User: The target is D,D-heptose 1,7-bisphosphate phosphatase from a Gammaproteobacteria bacterium.

Target sequence: MPKLVILGRDGVINERREGGVETAEDWVPIEGSLEAIARLNHAGVLVALASNQPGVGDGRLPVHELNRIHGRLQQALARVGGHVDGIFFCPHSADAGCSCRKPAPGLLRSAALRLSVALDRVPVIGDSACDVGAAQAARARPCLVRTGRGERTLAESPDLGSACRVFADLGEAVEQILAVRPVP

Starting minibinder: MRLFEVVDEERGLRFLVAEFVDPNGHRFEWNALFSKDPEENRKIREDFLETVEFMEERLRRLREER

This is the structural model for those sequences.
Amino acid sequence: MPKLVILGRDGVINERREGGVETAEDWVPIEGSLEAIARLNHAGVLVALASNQPGVGDGRLPVHELNRIHGRLQQALARVGGHVDGIFFCPHSADAGCSCRKPAPGLLRSAALRLSVALDRVPVIGDSACDVGAAQAARARPCLVRTGRGERTLAESPDLGSACRVFADLGEAVEQILAVRPVP
Amino acid sequence: MRLFEVVDEERGLRFLVAEFVDPNGHRFEWNALFSKDPEENRKIREDFLETVEFMEERLRRLREER
Repeated sequence: MPKLVILGRDGVINERREGGVETAEDWVPIEGSLEAIARLNHAGVLVALASNQPGVGDGRLPVHELNRIHGRLQQALARVGGHVDGIFFCPHSADAGCSCRKPAPGLLRSAALRLSVALDRVPVIGDSACDVGAAQAARARPCLVRTGRGERTLAESPDLGSACRVFADLGEAVEQILAVRPVP
Repeated sequence: MRLFEVVDEERGLRFLVAEFVDPNGHRFEWNALFSKDPEENRKIREDFLETVEFMEERLRRLREER
């Protein structure tokens, strides 16, 4: 059982929106994702988010809306008994040349440093090739979910299916990561 | 719970941070990014504190249920 799991936000925890999630009202959780995070919390596994938010750098996503989206996420988790242990994000435009935007490993390394966990056994769960790339660059364990862009990611890069573990959604990924079978 | 600010001078970013303790004694934190617009920061601070209050109430209830 890992000490830390790192999650992408859009397409893993919440539904993707064309152009990005730009208001708190656009943030809609994927069925089962919040409960999956609460299960990680209950098992004593740290949970961090690592997301690219280029809308901030592009001027499409006001800083106060990003903060409200994160607040909405934490409140929704709290209602199911869960929380995240840290939120890490890249606010730069896609072409800014920064060191934190996935597939660069900067966000993953920041999470590891802040939470004091080595990345070599950490599952990194995303829906896009950039998530897999960041995990590989950081020598963490890439995982892909089919929600969000995941089906499209696999169709566009079929080799990813043999390069990382693939799950239907975050709920399935967490169930397998915890290796805990439900006992009625 | 602790409230404090963090400055990332290399990236020119400022964060408001709240640090919590869950029912198992584990510390975790939550942050809000400040805008370059000081007028917006009053609203950012208000919204952040509202969520902190919500989280503290939820954590209190979870401790009472243990």

Advisor: All structures and outcomes here come from computation, not laboratory measurement.

User: Does the binder attach better after p.Phe54Thr?

Advisor: No, it is predicted to attach less well. In the binder's helix, Phe54 rests against target Gln75, Ala78 and Arg79. The mutant cannot be positioned confidently, so lost packing is only a possible explanation. The starting design remains the baseline.

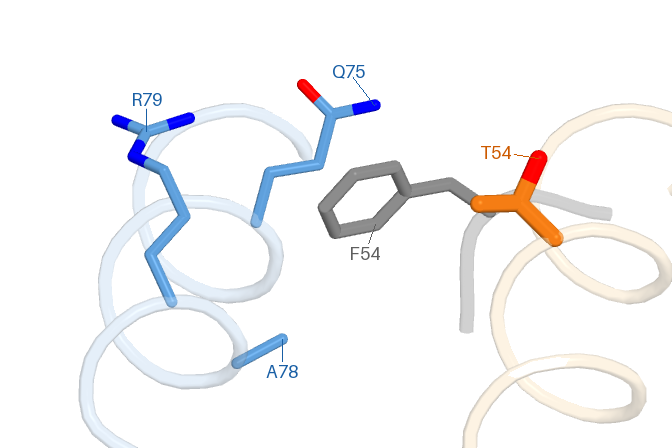
The p.Phe54Thr replacement near Gln75, Ala78 and Arg79, with the old side chain gray, the new one orange and target residues blue. Here and below, any dashes link polar atoms that lie close in one sampled model; some don't hold up in repeat predictions, and the text doesn't count them.

User: Is p.Ala32Phe with p.Thr51Val a good or bad idea?

Advisor: Good: predicted affinity rises greatly, and this becomes the baseline. On the binder's third strand, Phe32 keeps alanine's contact with target Asn67 and also reaches Gly71. In the helix, Val51 trades threonine's hydrogen bond to target Gln75 for packing against Gly71. Glycine leaves room that nonpolar groups may fill, though neither replacement can be credited alone.

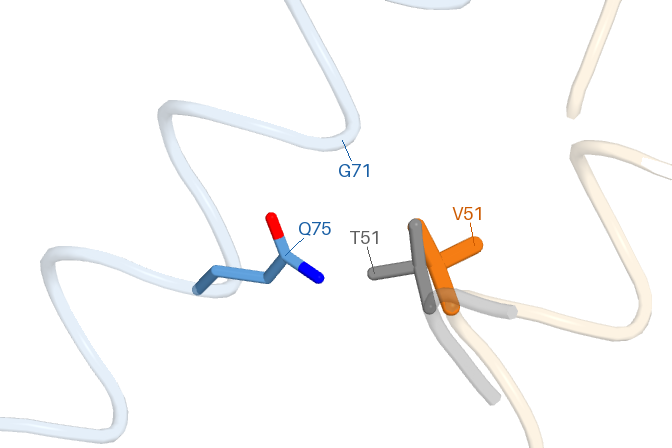
The p.Thr51Val replacement with target Gly71 and Gln75.

User: Does p.Glu40Arg improve affinity?

Advisor: No, predicted affinity drops. The helix's Glu40 only grazes target His64, and arginine finds no lasting partner. Binder Ser35 also loses target Val63. The charge reversal may be unfavorable here.

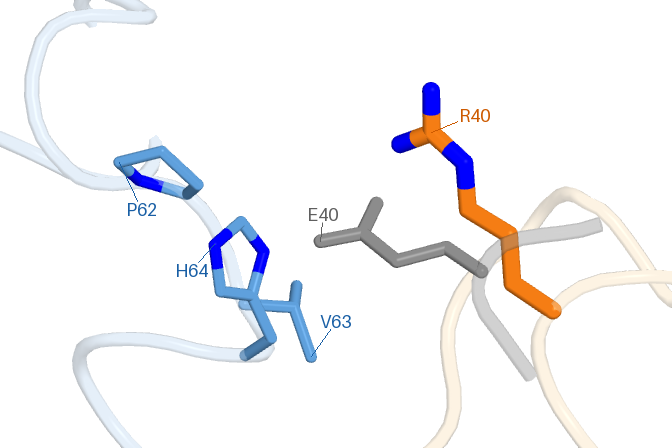
The p.Glu40Arg replacement near target Pro62, Val63 and His64.

User: Does p.Phe34Tyr make a better binder?

Advisor: No, it is predicted to be much the same. Either ring at this loop position just brushes target Val63, and the added hydroxyl gains nothing.

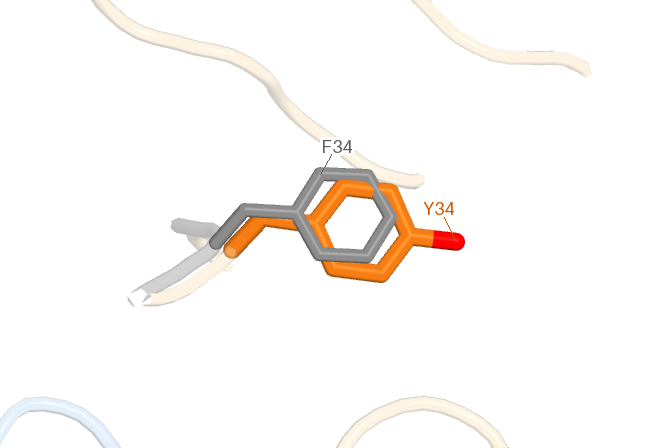
The p.Phe34Tyr replacement, with no target residue close enough to draw.

User: Is attachment stronger with p.Ile44Met?

Advisor: No, it is predicted to be weaker. In the helix, isoleucine skims target Val63 and Asn67, whereas methionine packs against Val63 and His64. However, binder Asn31 loses its hydrogen bond to the target's Ile87 backbone, and binder Phe32 leaves Gly71. The local gain may disturb the strand's fit.

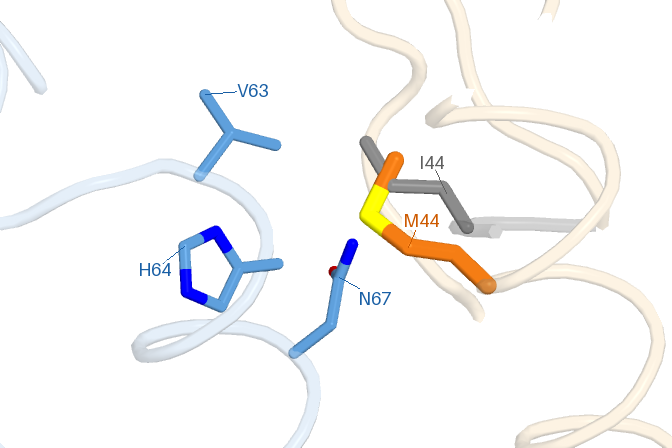
The p.Ile44Met replacement with target Val63, His64 and Asn67.

User: Good or bad for binding: p.His26Arg?

Advisor: Good: predicted affinity rises, making this the baseline. Neither side chain holds a steady target contact from this third-strand position, so the contacts do not explain the gain.

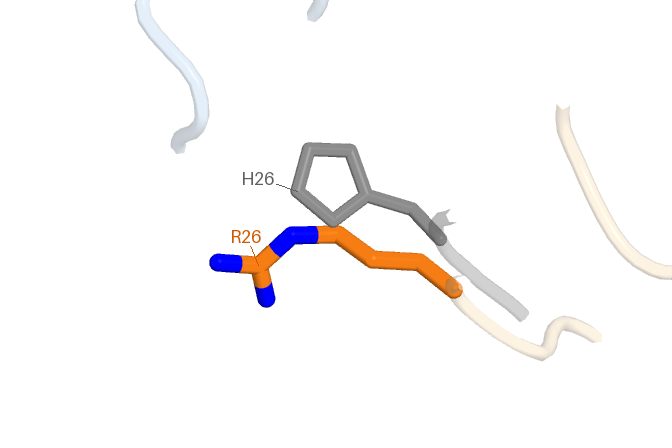
The p.His26Arg replacement, with no target residue within drawing range.

User: Does affinity improve with p.Phe34Trp plus p.Phe54Asn?

Advisor: No, computed affinity falls. Trp34, like phenylalanine, hardly meets target Val63. Phe54 lies against target Gln75 and Ala78, while the smaller Asn54 merely grazes Gln75. That loss fits the threonine result, though tryptophan may contribute.

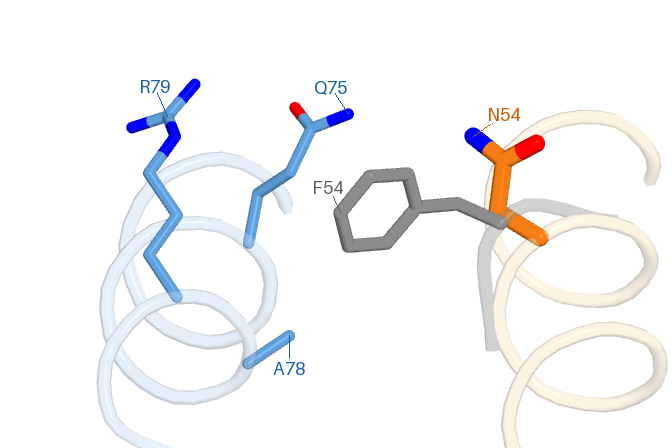
The p.Phe54Asn replacement with target Gln75, Ala78 and Arg79.

User: Do p.Leu13Asn and p.Phe28Tyr make a better binder?

Advisor: No, a far worse one is predicted. On the second strand, polar Asn13 gives up leucine's packing against target Pro91. On the third, Tyr28 keeps target His83 but loses Asp85. Binder Arg11 and Phe15 also release target Phe89, despite helix gains around His64. Either replacement could be responsible.

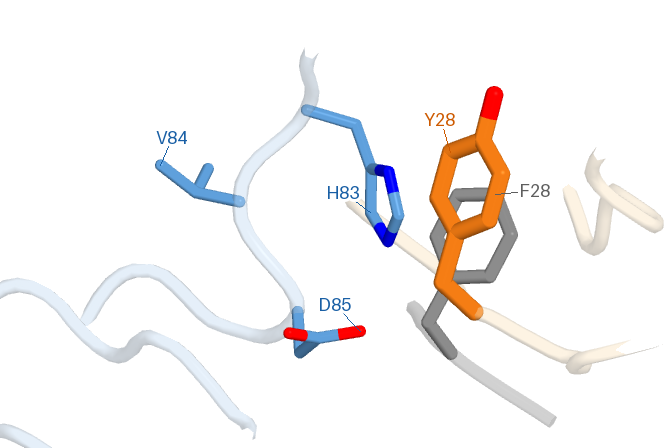
The p.Phe28Tyr replacement beside target His83, Val84 and Asp85.

User: Does the binder hold on better after p.Phe28Ile with p.Glu40Val?

Advisor: No, its predicted hold is much weaker. Ile28 also keeps target His83 and loses Asp85, while Val40, like glutamate, scarcely reaches target His64. Phenylalanine's flat, unsubstituted ring may fit best, but neither replacement is isolated.

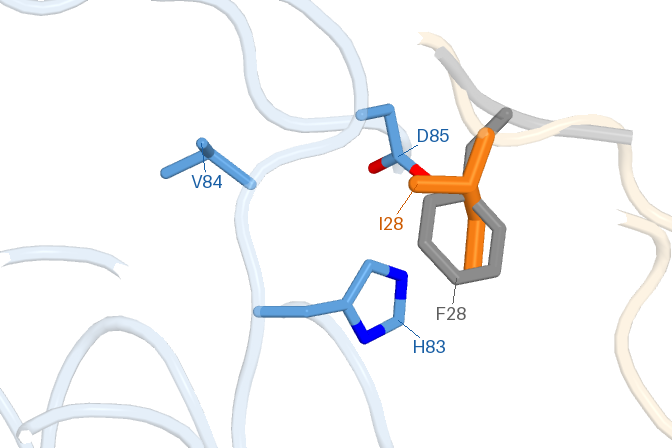
The p.Phe28Ile replacement beside target His83, Val84 and Asp85.

User: Is p.Glu29Ala with p.Phe54Glu a good or bad idea?

Advisor: Bad: modelled binding drops sharply. On the third strand, Glu29 forms a salt bridge with target Arg114 and a backbone-to-backbone hydrogen bond with Asp85. Alanine loses both. Glu54 packs against and hydrogen-bonds to target Gln75 but loses Ala78, and binder Asn31 releases Ile87. Both replacements may hurt.

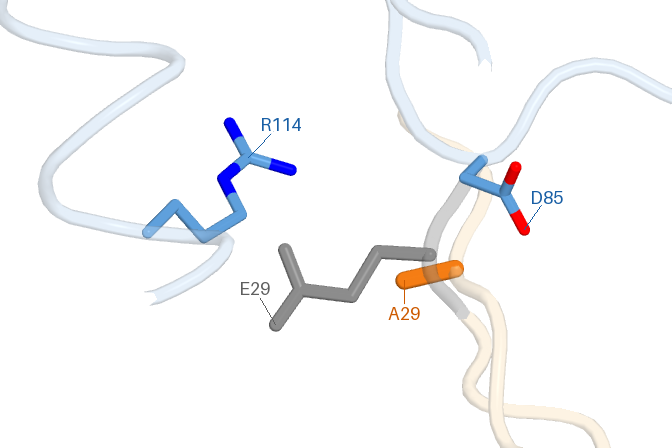
The p.Glu29Ala replacement with target Asp85 and Arg114.

User: Does p.Asp47Glu raise affinity?

Advisor: No, expected affinity drops. Both acids at this helix position only skim target Arg68, so the extra length brings no salt bridge. Binder Ser35 loses target Val63, but the cause of the drop is unclear.

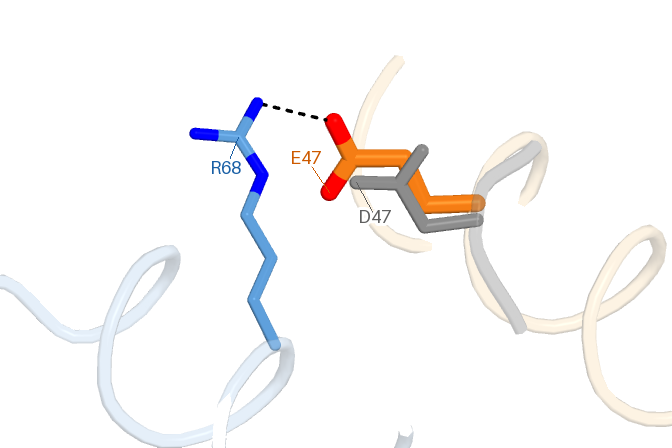
The p.Asp47Glu replacement with target Arg68.

User: Does p.Trp30His make a better binder?

Advisor: Yes, a far better one is predicted, and it becomes the baseline. On the third strand, tryptophan packs against target Gln74 and hydrogen-bonds to the Val84 backbone. Histidine contacts both His70 and Gln74 and hydrogen-bonds to Gln74 instead. Binder Met55 gains target Gln74 and Ala78, although binder Phe32, Ser35 and Phe54 shed some packing. The smaller polar ring probably fits this spot better.

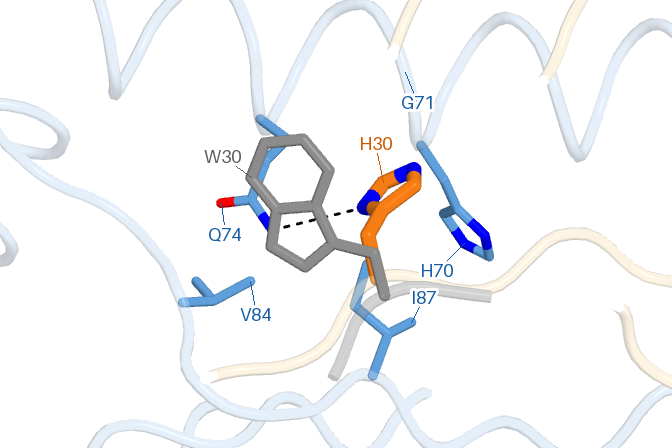
The p.Trp30His replacement among target His70, Gly71, Gln74, Val84 and Ile87.

User: Does the binder attach better after p.Phe34Leu?

Advisor: No, predicted attachment is about as before. Leucine also just brushes target Val63, suggesting that this loop side chain contributes little.

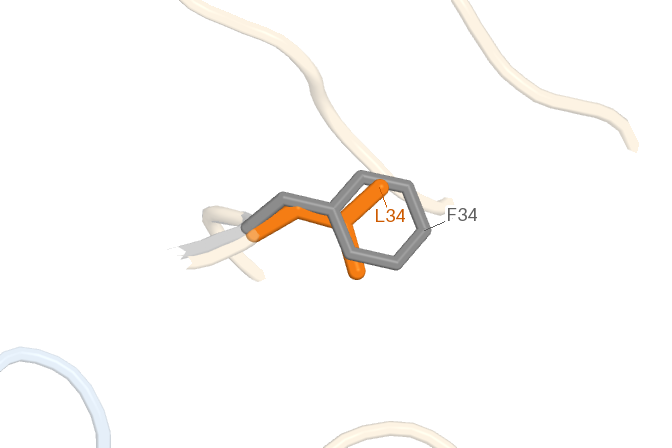
The p.Phe34Leu replacement, with no target residue near enough to show.

User: Is p.Arg26Trp good or bad for binding?

Advisor: Bad: predicted binding falls steeply. In this baseline, Arg26 lightly touches target Asn41, Gly44, Val45 and Leu46, while tryptophan grazes only Gly44 and Leu46. Since arginine also outperforms histidine, its charge or flexibility may matter, but such faint contacts settle little.

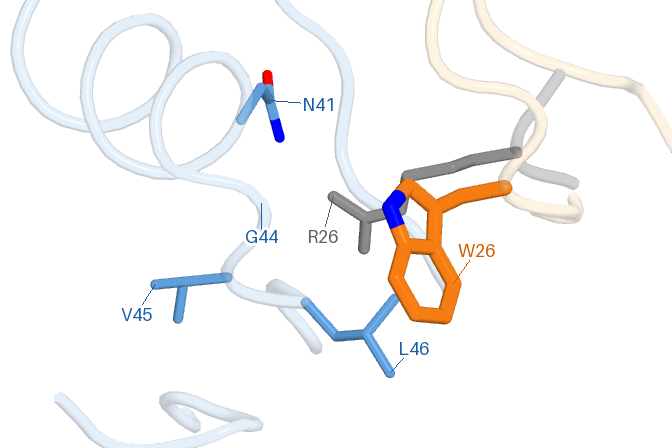
The p.Arg26Trp replacement near target Asn41, Gly44, Val45 and Leu46.

User: Does p.Glu29Gly improve affinity?

Advisor: No, computed affinity drops greatly. The backbone hydrogen bond to target Asp85 survives, but the Arg114 salt bridge goes, as with alanine. This points to the charge pair, though glycine may also loosen the strand.

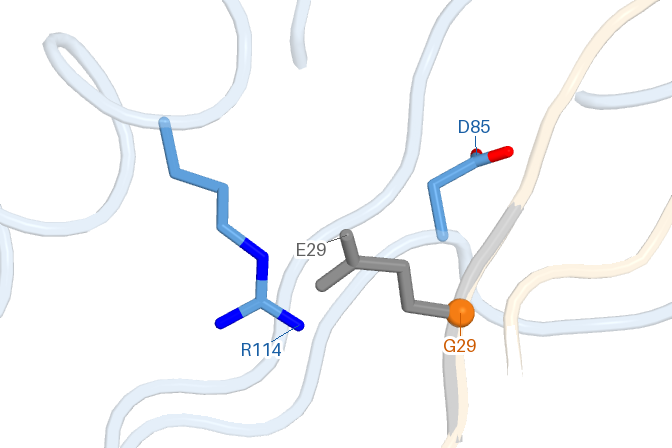
The p.Glu29Gly replacement with target Asp85 and Arg114.

User: Is the binder better with p.Phe32His?

Advisor: No, it is predicted to be about the same. Histidine keeps the packing against target Asn67 and adds a hydrogen bond to its backbone. Binder Arg26 gains a bond to target Asn41, but binder His30 loses target Gln74, so the changes may cancel.

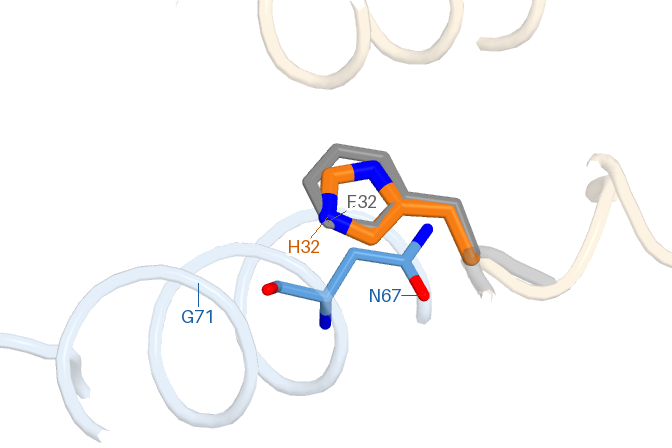
The p.Phe32His replacement with target Asn67 and Gly71.

User: Does p.Arg27Gln strengthen attachment?

Advisor: No, modelled attachment holds steady. Both side chains at this third-strand position hardly touch target Asp85, so the positive charge seems dispensable.

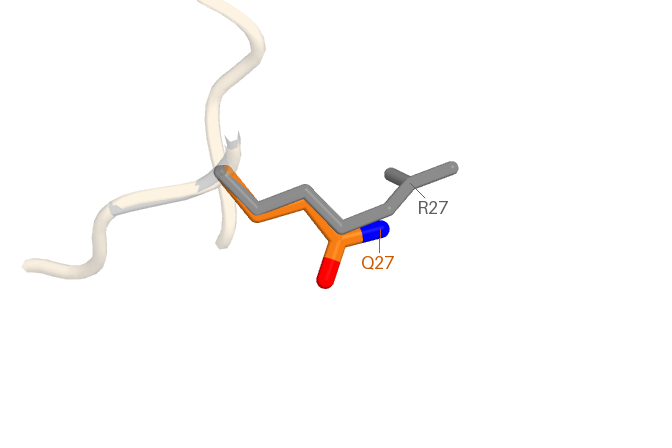
The p.Arg27Gln replacement, with no target residue close enough to appear.

User: Which design is best overall, and what does this target want?

Advisor: The best carries p.His26Arg, p.Trp30His, p.Ala32Phe and p.Thr51Val. It is predicted to bind far better than the start, with a confidently modelled interface.

Its sequence is: MRLFEVVDEERGLRFLVAEFVDPNGRRFEHNFLFSKDPEENRKIREDFLEVVEFMEERLRRLREER

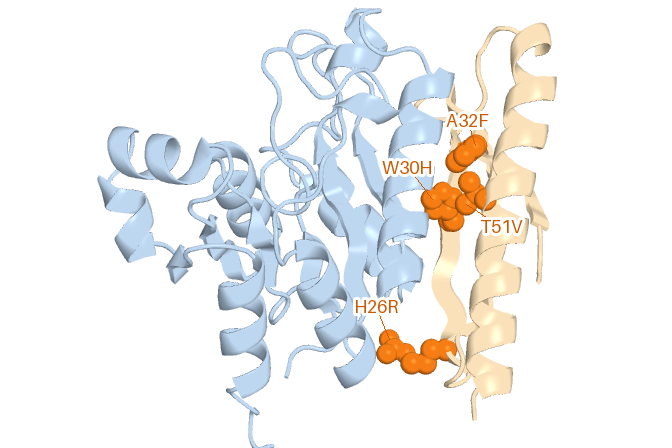
The final complex, with the target pale blue, the binder pale orange and side chains that differ from the start as orange spheres.

The predictions favor an interface centered on the binder's third strand: an acid at 29 for target Arg114, histidine at 30 for His70 and Gln74, and phenylalanine or histidine at 32 against Asn67. Arginine is preferred at 26, for uncertain reasons. Binder Asn31 and Leu33, never varied, add hydrogen bonds to target Ile87 and Asn67.

In the helix, they favor phenylalanine at 54 against target Gln75 and Arg79, with binder Met55 and Arg58 contacting Ala78. Support for binder Val51, Phe28 on target His83 and Asp85, and Leu13 on target Pro91 comes only from paired replacements.

Binder positions 27 and 34 appear tolerant. The predictions argue against removing the acid at 29, tryptophan at 26 or 30, smaller polar residues at 54, and the longer side chains tried at 40, 44 and 47.